A leucine in an exposed loop marks the site on the target, a Nudix hydrolase domain-containing protein from Actinomycetes, that is modelled here with an 83-residue minibinder. Every structure and outcome below is computed, and none rests on a measurement.

Target sequence: MSRIRNIAVGLPVREGHVLALRGSDPARGIEFYRAIGGGIEFGETAEEALRREFREELGCDLDSVELLTVTQNIFTYDARPGHEIAHVFLVSSAYLDAVPLGATLAILDEGSPVEWVPIDALRGGERPLFPEGLVELL

Starting binder sequence: LREYFRNPEVKTAIRSALQDLLVARQEGDTDAAEARLRELLRGEPNAERLFDEAMEAIRANAGDQERVIQLLSRFYRRVFREQ

A model of the two together, with the target as the first chain:
């Protein structure tokens, strides 16, 4: 039986772009973007988890971290149900700001591309940004 | 020997160097990023061999950035999977 997870996700934003992981769900036949982050571990604040996740996933430190909201996500991915309490942060990183807007990074543990995505394209809805509702904050 | 790859600072340095390699490939000059990775792997012959294999495969797939990401991810996972 699945449990409700607390996650921390970060939205690096610059020049009308947000940095996000590109993914696909073959069971549903969709491609999507996902905000970068992960589970809050026992004993961590949401900000501590966020900073740890960016070091673990992208190899970078965050220069600023600002809590925007706490939201709930109830969803299905890869035919499995999910329920998350998402602590959503606006973030900045000098390392990420130096990455050209057309360049691709990766989450090396899973081989997922990470890229700067035009926010206007996300509003167009061709690939949704998860957790849902985050594009409205941008 | 294996204690080196358990060090979180080493993991972070290698992740950062691999991200730099991905960016440098799009700029057309990977020499510095490759040299940094080889320095981080110096003295670890299994990891050096895996990196050489990955770079050979990457050169054969130069125009396919998603394939390159998969090859670097495979290298990364093979070096660190016992941790």

That leucine, target L108, touches binder L18 on helix 1 and binder S73 and Y76 on helix 4. Helix 1 also meets target E56, Y95, P100 and the stretch from A103 to A106, while helix 4 reaches target R22, A106, D109, G111 and P113. Each step makes one or more substitutions in the incumbent, the best binder so far, and is judged against it.

Step 1, L18A/R81Y, shortens the binder leucine that rests on target L108 and replaces a helix 4 arginine with no stable target contact. Where these substitutions are made, predicted affinity is preserved, and the starting design stays. Binder A18 only grazes target L108, as Y81 does target D109. Either the leucine is dispensable or the two changes offset each other.

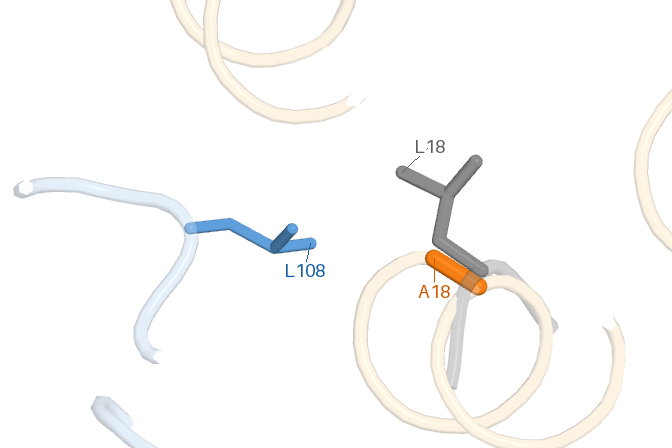
Binder substitution L18A beside target L108, with the old side chain gray, the new one orange and the target residue blue. Each close-up shows one of several predicted models, with close polar atoms joined by dashes; only those that persist from model to model count as bonds in the text.

Step 2, Y76F/R81Y, pairs the same arginine replacement with removal of the hydroxyl from binder Y76, which lies against target L108 and D109. The pair is annotated as affinity-enhancing in the prediction and becomes the incumbent. Binder F76 keeps the packing on target L108, while target D109 gains a hydrogen bond from binder Y81 and a salt bridge from binder R15. Since R81Y brought no net gain alongside L18A, phenylalanine may contribute, perhaps by covering the leucine without burying a polar group.

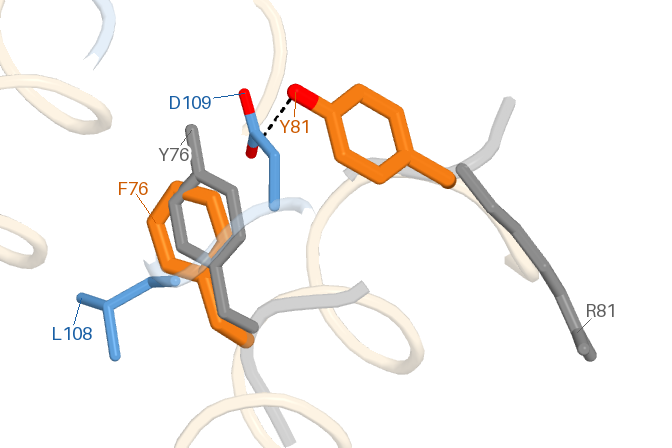
Y76F/R81Y with target L108 and D109.

Step 3, F5L, alters a binder loop residue that has no lasting contact with the target. The variant's predicted affinity probably stays level with the incumbent's, and it is not adopted. The leucine likewise stays off the interface.

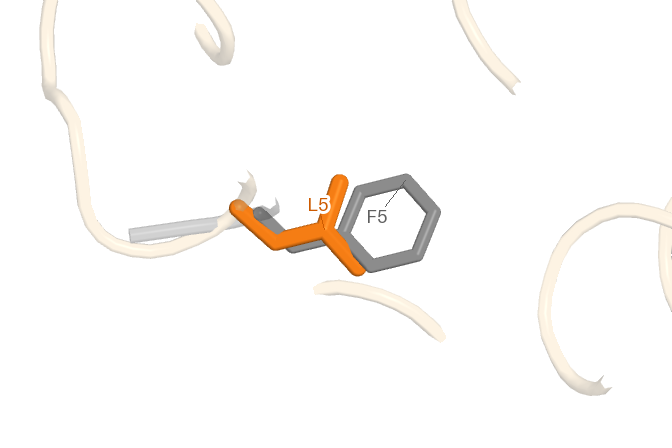
F5L, with no target residue near enough to draw.

Step 4, E66L/S73L, replaces two polar residues on helix 4. Binder E66 forms a salt bridge with target R22, and binder S73 hydrogen-bonds to the backbone of target L108 and G111. With both leucines in place, predicted affinity falls steeply, and the variant is dropped. It cannot be placed reliably on the target. Leucine can supply neither polar interaction and may crowd the loop at binder position 73, but the two effects are not separated.

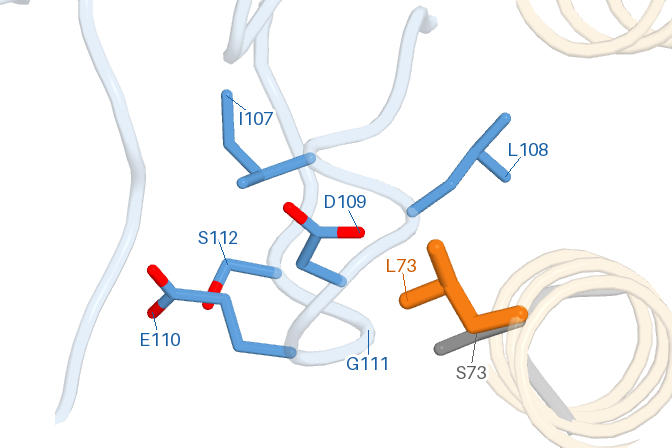
S73L, overlaid on the earlier design's pose, with target residues I107 to S112.

Step 5, E27Q/I69K, changes binder E27, which brushes target P100, and binder I69, which sits against target A106, G111 and P113. The computed annotation is strongly affinity-reducing, and the incumbent stands. Binder Q27 still brushes the proline, but K69 no longer packs against target G111. Binder E66 and Q70 also lose their salt bridge and backbone hydrogen bond, respectively. A charge on this largely nonpolar patch plausibly unsettles helix 4.

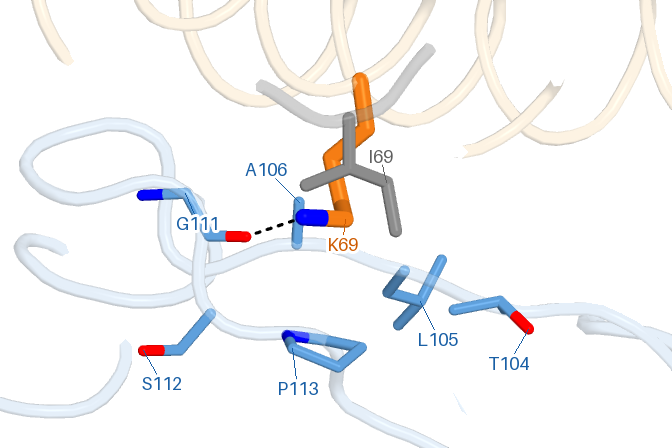
I69K among target A106, G111, P113 and their neighbors.

Step 6, Q19N/Q65V, replaces two binder glutamines. Q19 touches target L105 and hydrogen-bonds to the A106 backbone, whereas Q65 only skims target T104. The variant's modelled affinity probably rises above the incumbent's, and both substitutions are carried forward. The new residues make the same contacts as the old, while binder T12 now meets target G59 and binder V23 meets target A103. Shorter side chains may let the binder settle closer, though neither can be credited alone.

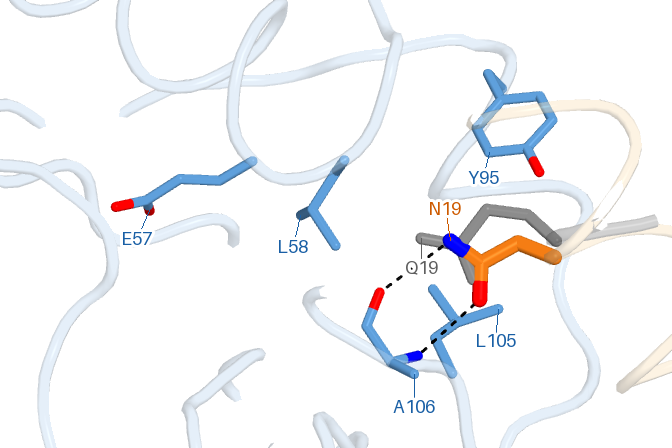
Q19N with target E57, L58, Y95, L105 and A106.

Step 7, Y81N, removes the binder ring that packs against and hydrogen-bonds to target D109. Where this substitution is made, computed affinity holds, and Y81 stays. The asparagine has no persistent target contact, which suggests that the tyrosine's interactions add little in this background.

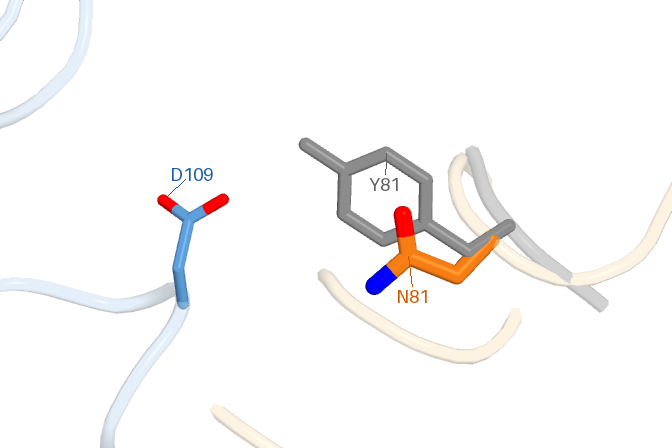
Y81N near target D109.

Step 8, T12W/R77N, enlarges binder T12, which rests on target G59, and shortens binder R77, now in only glancing contact with target L108 and D109. The prediction marks the pair as strongly affinity-reducing, and it is discarded. Binder W12 covers target R55 and G59, and binder N77 hydrogen-bonds to the target D109 backbone. These added contacts do not explain the loss, although tryptophan may be too bulky so near the target's main chain.

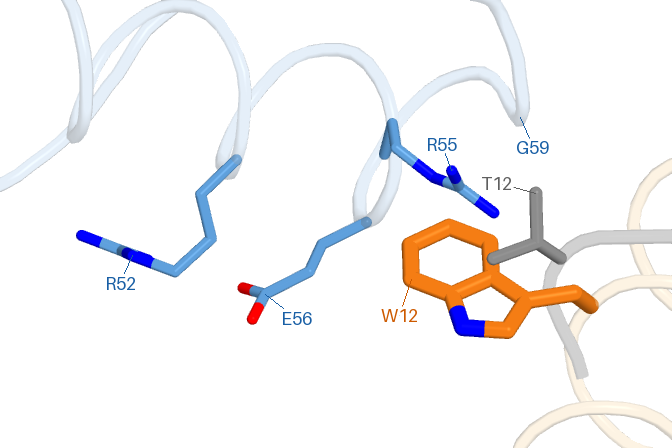
T12W with target R52, R55, E56 and G59.

Step 9, N19Y/D20L, changes adjacent helix 1 residues: N19, which contacts target L105 and the A106 backbone, and D20, which hydrogen-bonds to target Y95. Predicted affinity probably sinks far below that of the incumbent, which is retained. Binder Y19 keeps the bond to target A106 and extends to E57, L58 and L108, while binder L20 finds no steady partner. Binder E9, T12 and R15 lose contacts with target R55, G59 and L108, respectively, so the large ring may be displacing the helix.

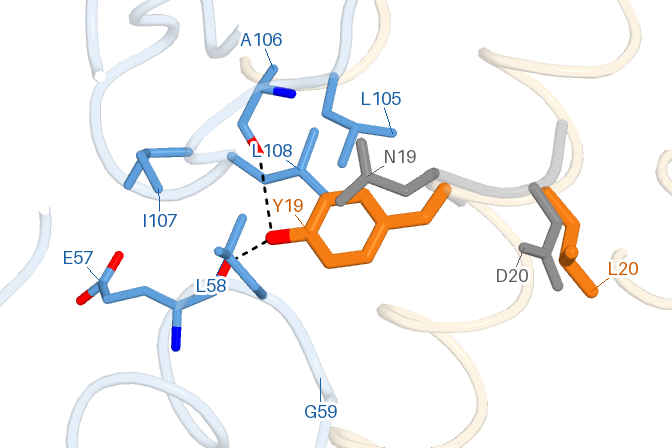
N19Y/D20L with target residues E57 to G59 and L105 to L108.

Step 10, T12Y/L18I, varies the binder residues lying on target G59 and L108, respectively. With this pair, modelled affinity declines, and neither substitution is kept. Binder Y12 spans target R55 and G59, and I18 still meets target L108. Farther along the helix, binder Q26 trades its backbone hydrogen bond from target T104 to G102. As in step 8, an aromatic residue at position 12 accompanies a loss, but the β-branched isoleucine could also shift the fit.

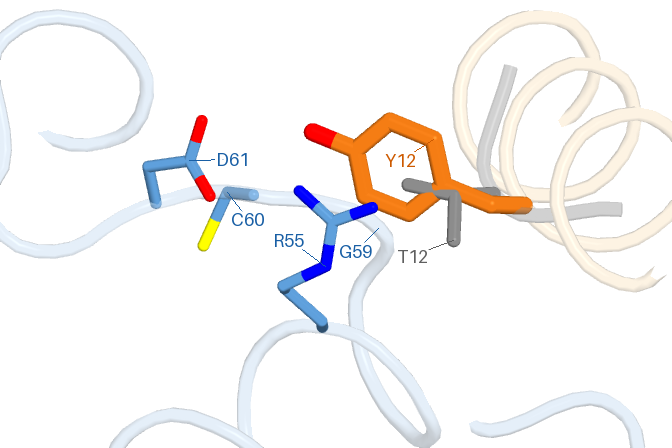
T12Y with target R55, G59, C60 and D61.

Step 11, R2S/E27L, replaces a binder loop arginine without stable target contacts and the glutamate at the edge of target P100. Its computed annotation is affinity-enhancing, and the variant takes over as incumbent. Binder S2 stays off the interface, whereas L27 packs against target P100 in place of binder V23. Leucine suits the nonpolar proline ring and is the likelier cause, though R2S is not tested separately.

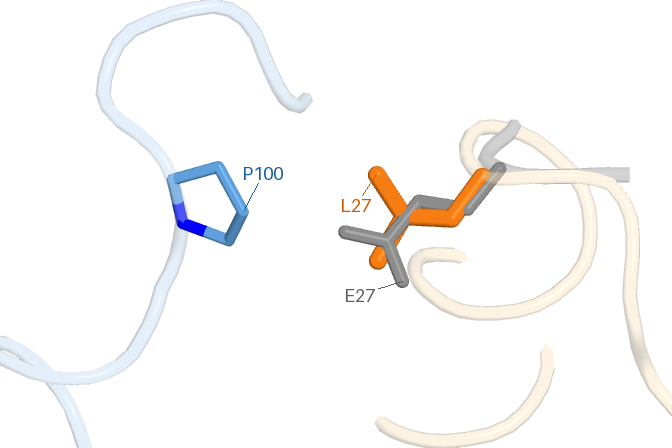
E27L beside target P100.

Step 12, V23M/Q26V, alters binder V23, loosely surrounded by target V99, P100 and A103 to L105, and binder Q26, which lies on target A103 and T104 and hydrogen-bonds to the T104 backbone. The variant's affinity is expected to sink far below the incumbent's, and it is set aside. Binder M23 reaches target Y95, V99 and P100, but V26 retains only target A103. The lost hydrogen bond, valine's modest helix propensity or crowding by methionine could each contribute.

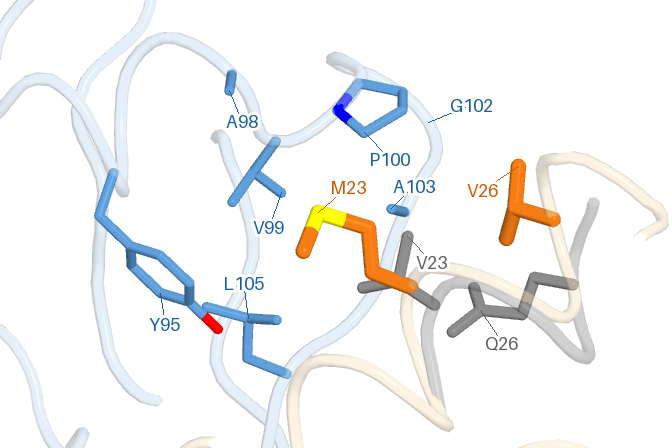
V23M/Q26V with target Y95, V99, P100, A103 and nearby residues.

Step 13, Q26N/Y81N, shortens the binder glutamine bonded to target T104 and again removes the tyrosine from target D109. Where both are made, predicted affinity drops, leaving the incumbent in place. Binder N26 touches target A103 and bonds to the backbone of G102 instead of T104, and binder N81 has no steady partner. Because Y81N alone was neutral in step 7, the loss probably reflects asparagine's shorter reach at position 26.

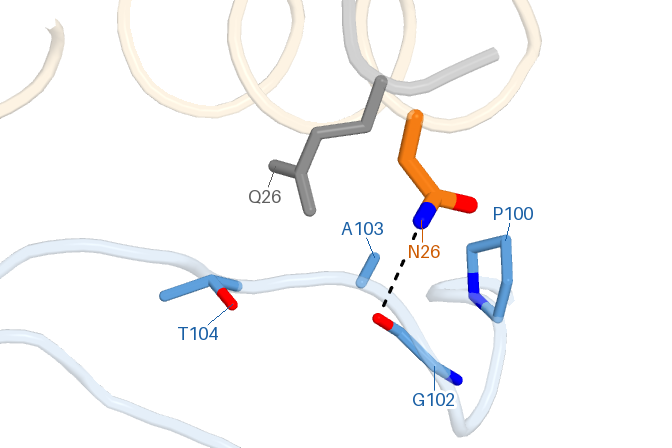
Q26N with target P100, G102, A103 and T104.

Step 14, R15L/I69K, revisits the isoleucine on target A106, G111 and P113 and replaces binder R15. That arginine bonds to the target E56 backbone, pairs with D109 and lies along E56, G59 and L108. The pair is predicted to be strongly affinity-reducing and is rejected. Binder L15 packs against target E57 to G59 and L108 but lacks the polar links. Binder K69 keeps the isoleucine's contacts and bonds to the target G111 backbone, which loses its bonds to binder Q70 and S73. Both I69K variants fare badly, casting suspicion on the lysine without isolating it.

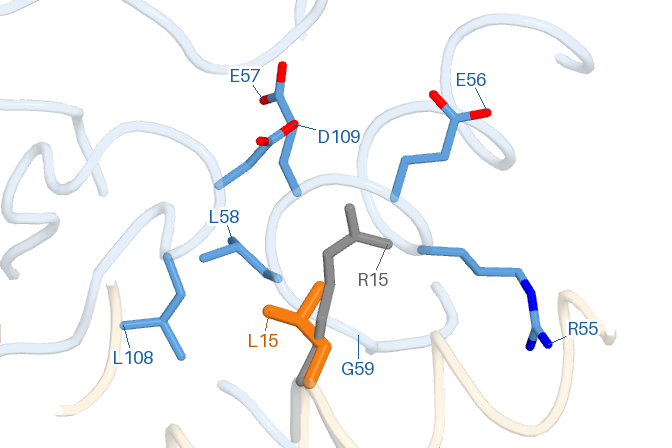
R15L with target residues R55 to G59, L108 and D109.

Step 15, L27F, enlarges the binder residue covering target P100. Computed affinity probably remains level with the incumbent's, so leucine is kept. Binder F27 touches target A103 as well as P100, suggesting that leucine already supplies the useful nonpolar cover.

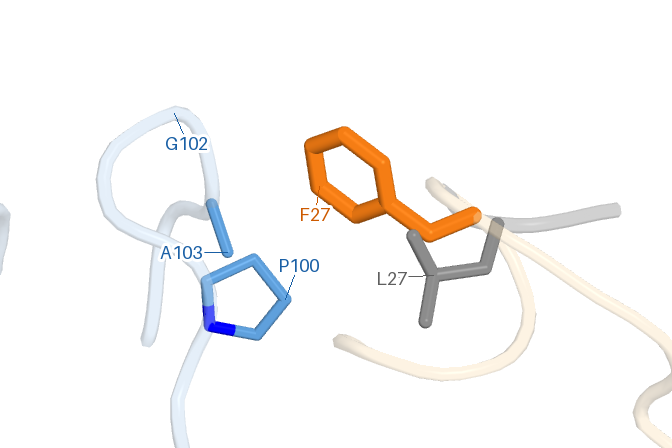
L27F with target P100, G102 and A103.

Step 16, F76S, removes the binder ring resting on target L108. With serine here, modelled affinity is maintained, and F76 remains in the incumbent. Binder S76 scarcely reaches target L108 or D109, and binder S73 loses its bond to target G111. The contacts do not explain this tolerance, but the ring appears dispensable in this background.

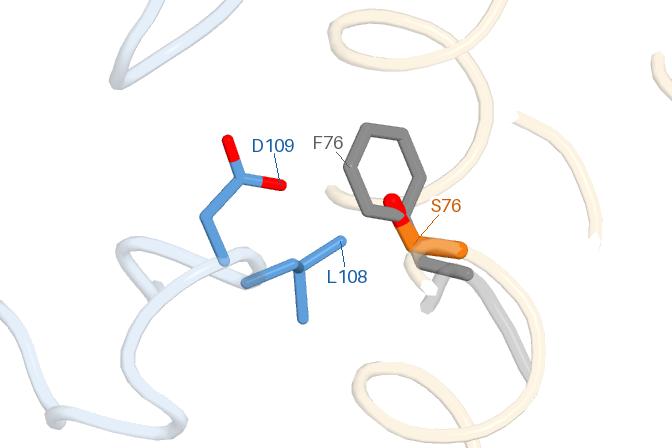
F76S with target L108 and D109.

Step 17, T12D/S73N, changes binder T12, now against target R55 and G59, and the serine bonded to the backbone of target L108 and G111. The predicted annotation is affinity-reducing, and the pair is not retained. Binder D12 touches only target R55, while N73 bonds to the backbone of target L108 and D109. Lost packing on the glycine or a poorer fit of the larger amide against the loop may be responsible.

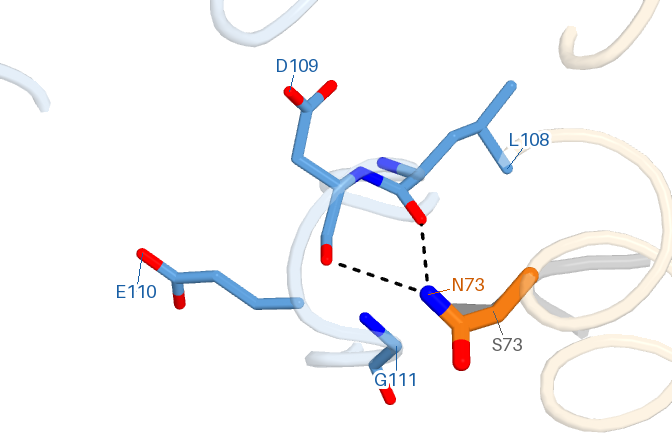
S73N with target L108, D109, E110 and G111.

Step 18, D20L, replaces the binder aspartate that touches and hydrogen-bonds to target Y95. The variant's predicted affinity probably rises above the incumbent's, and it is adopted. Binder L20 packs against the tyrosine, and new contacts join binder R15, S16 and V23 to target L58, G59 and V99, respectively. Leucine plausibly covers the ring without the cost of desolvating a carboxylate. The loss in step 9 therefore points to N19Y, alone or in combination.

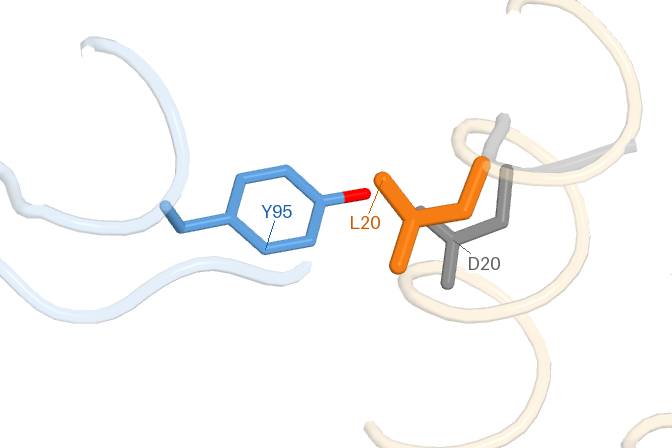
D20L beside target Y95.

The best design overall carries R2S/Q19N/D20L/E27L/Q65V/Y76F/R81Y. It is predicted to bind far better than the starting design, and its interface is modelled with confidence.

Final binder sequence: LSEYFRNPEVKTAIRSALNLLLVARQLGDTDAAEARLRELLRGEPNAERLFDEAMEAIRANAGDVERVIQLLSRFFRRVFYEQ

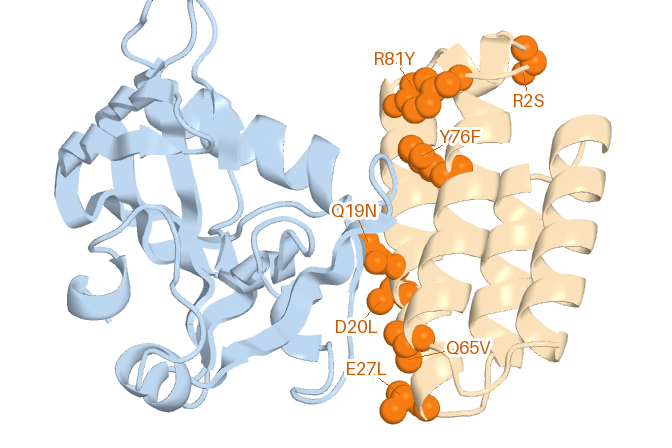
The final complex, with the target pale blue, the binder pale orange and side chains that differ from the start as orange spheres.

The predictions favor a binder that combines nonpolar cover for exposed target rings with polar side chains sized to reach the target backbone. On helix 1, this means leucine at position 20 against target Y95, and leucine or phenylalanine at 27 against target P100. Binder N19 suits the backbone of target A106, whereas the longer Q26 is preferred for that of target T104. The favored design also keeps compact T12 and V23, along with R15 bridging the target E56 backbone and D109.

On helix 4, the predictions favor nonpolar I69 on target A106, G111 and P113, small polar S73 at the target L108 backbone, and E66 opposite target R22, although this evidence comes from paired substitutions. Binder positions 76 and 81 each tolerate a smaller polar residue. The changes to avoid, also inferred from pairs, are aromatic bulk at binder positions 12 and 19, lysine at 69, larger side chains at 73 and shorter ones at 26. Additional contacts alone do not reliably raise predicted affinity for this target.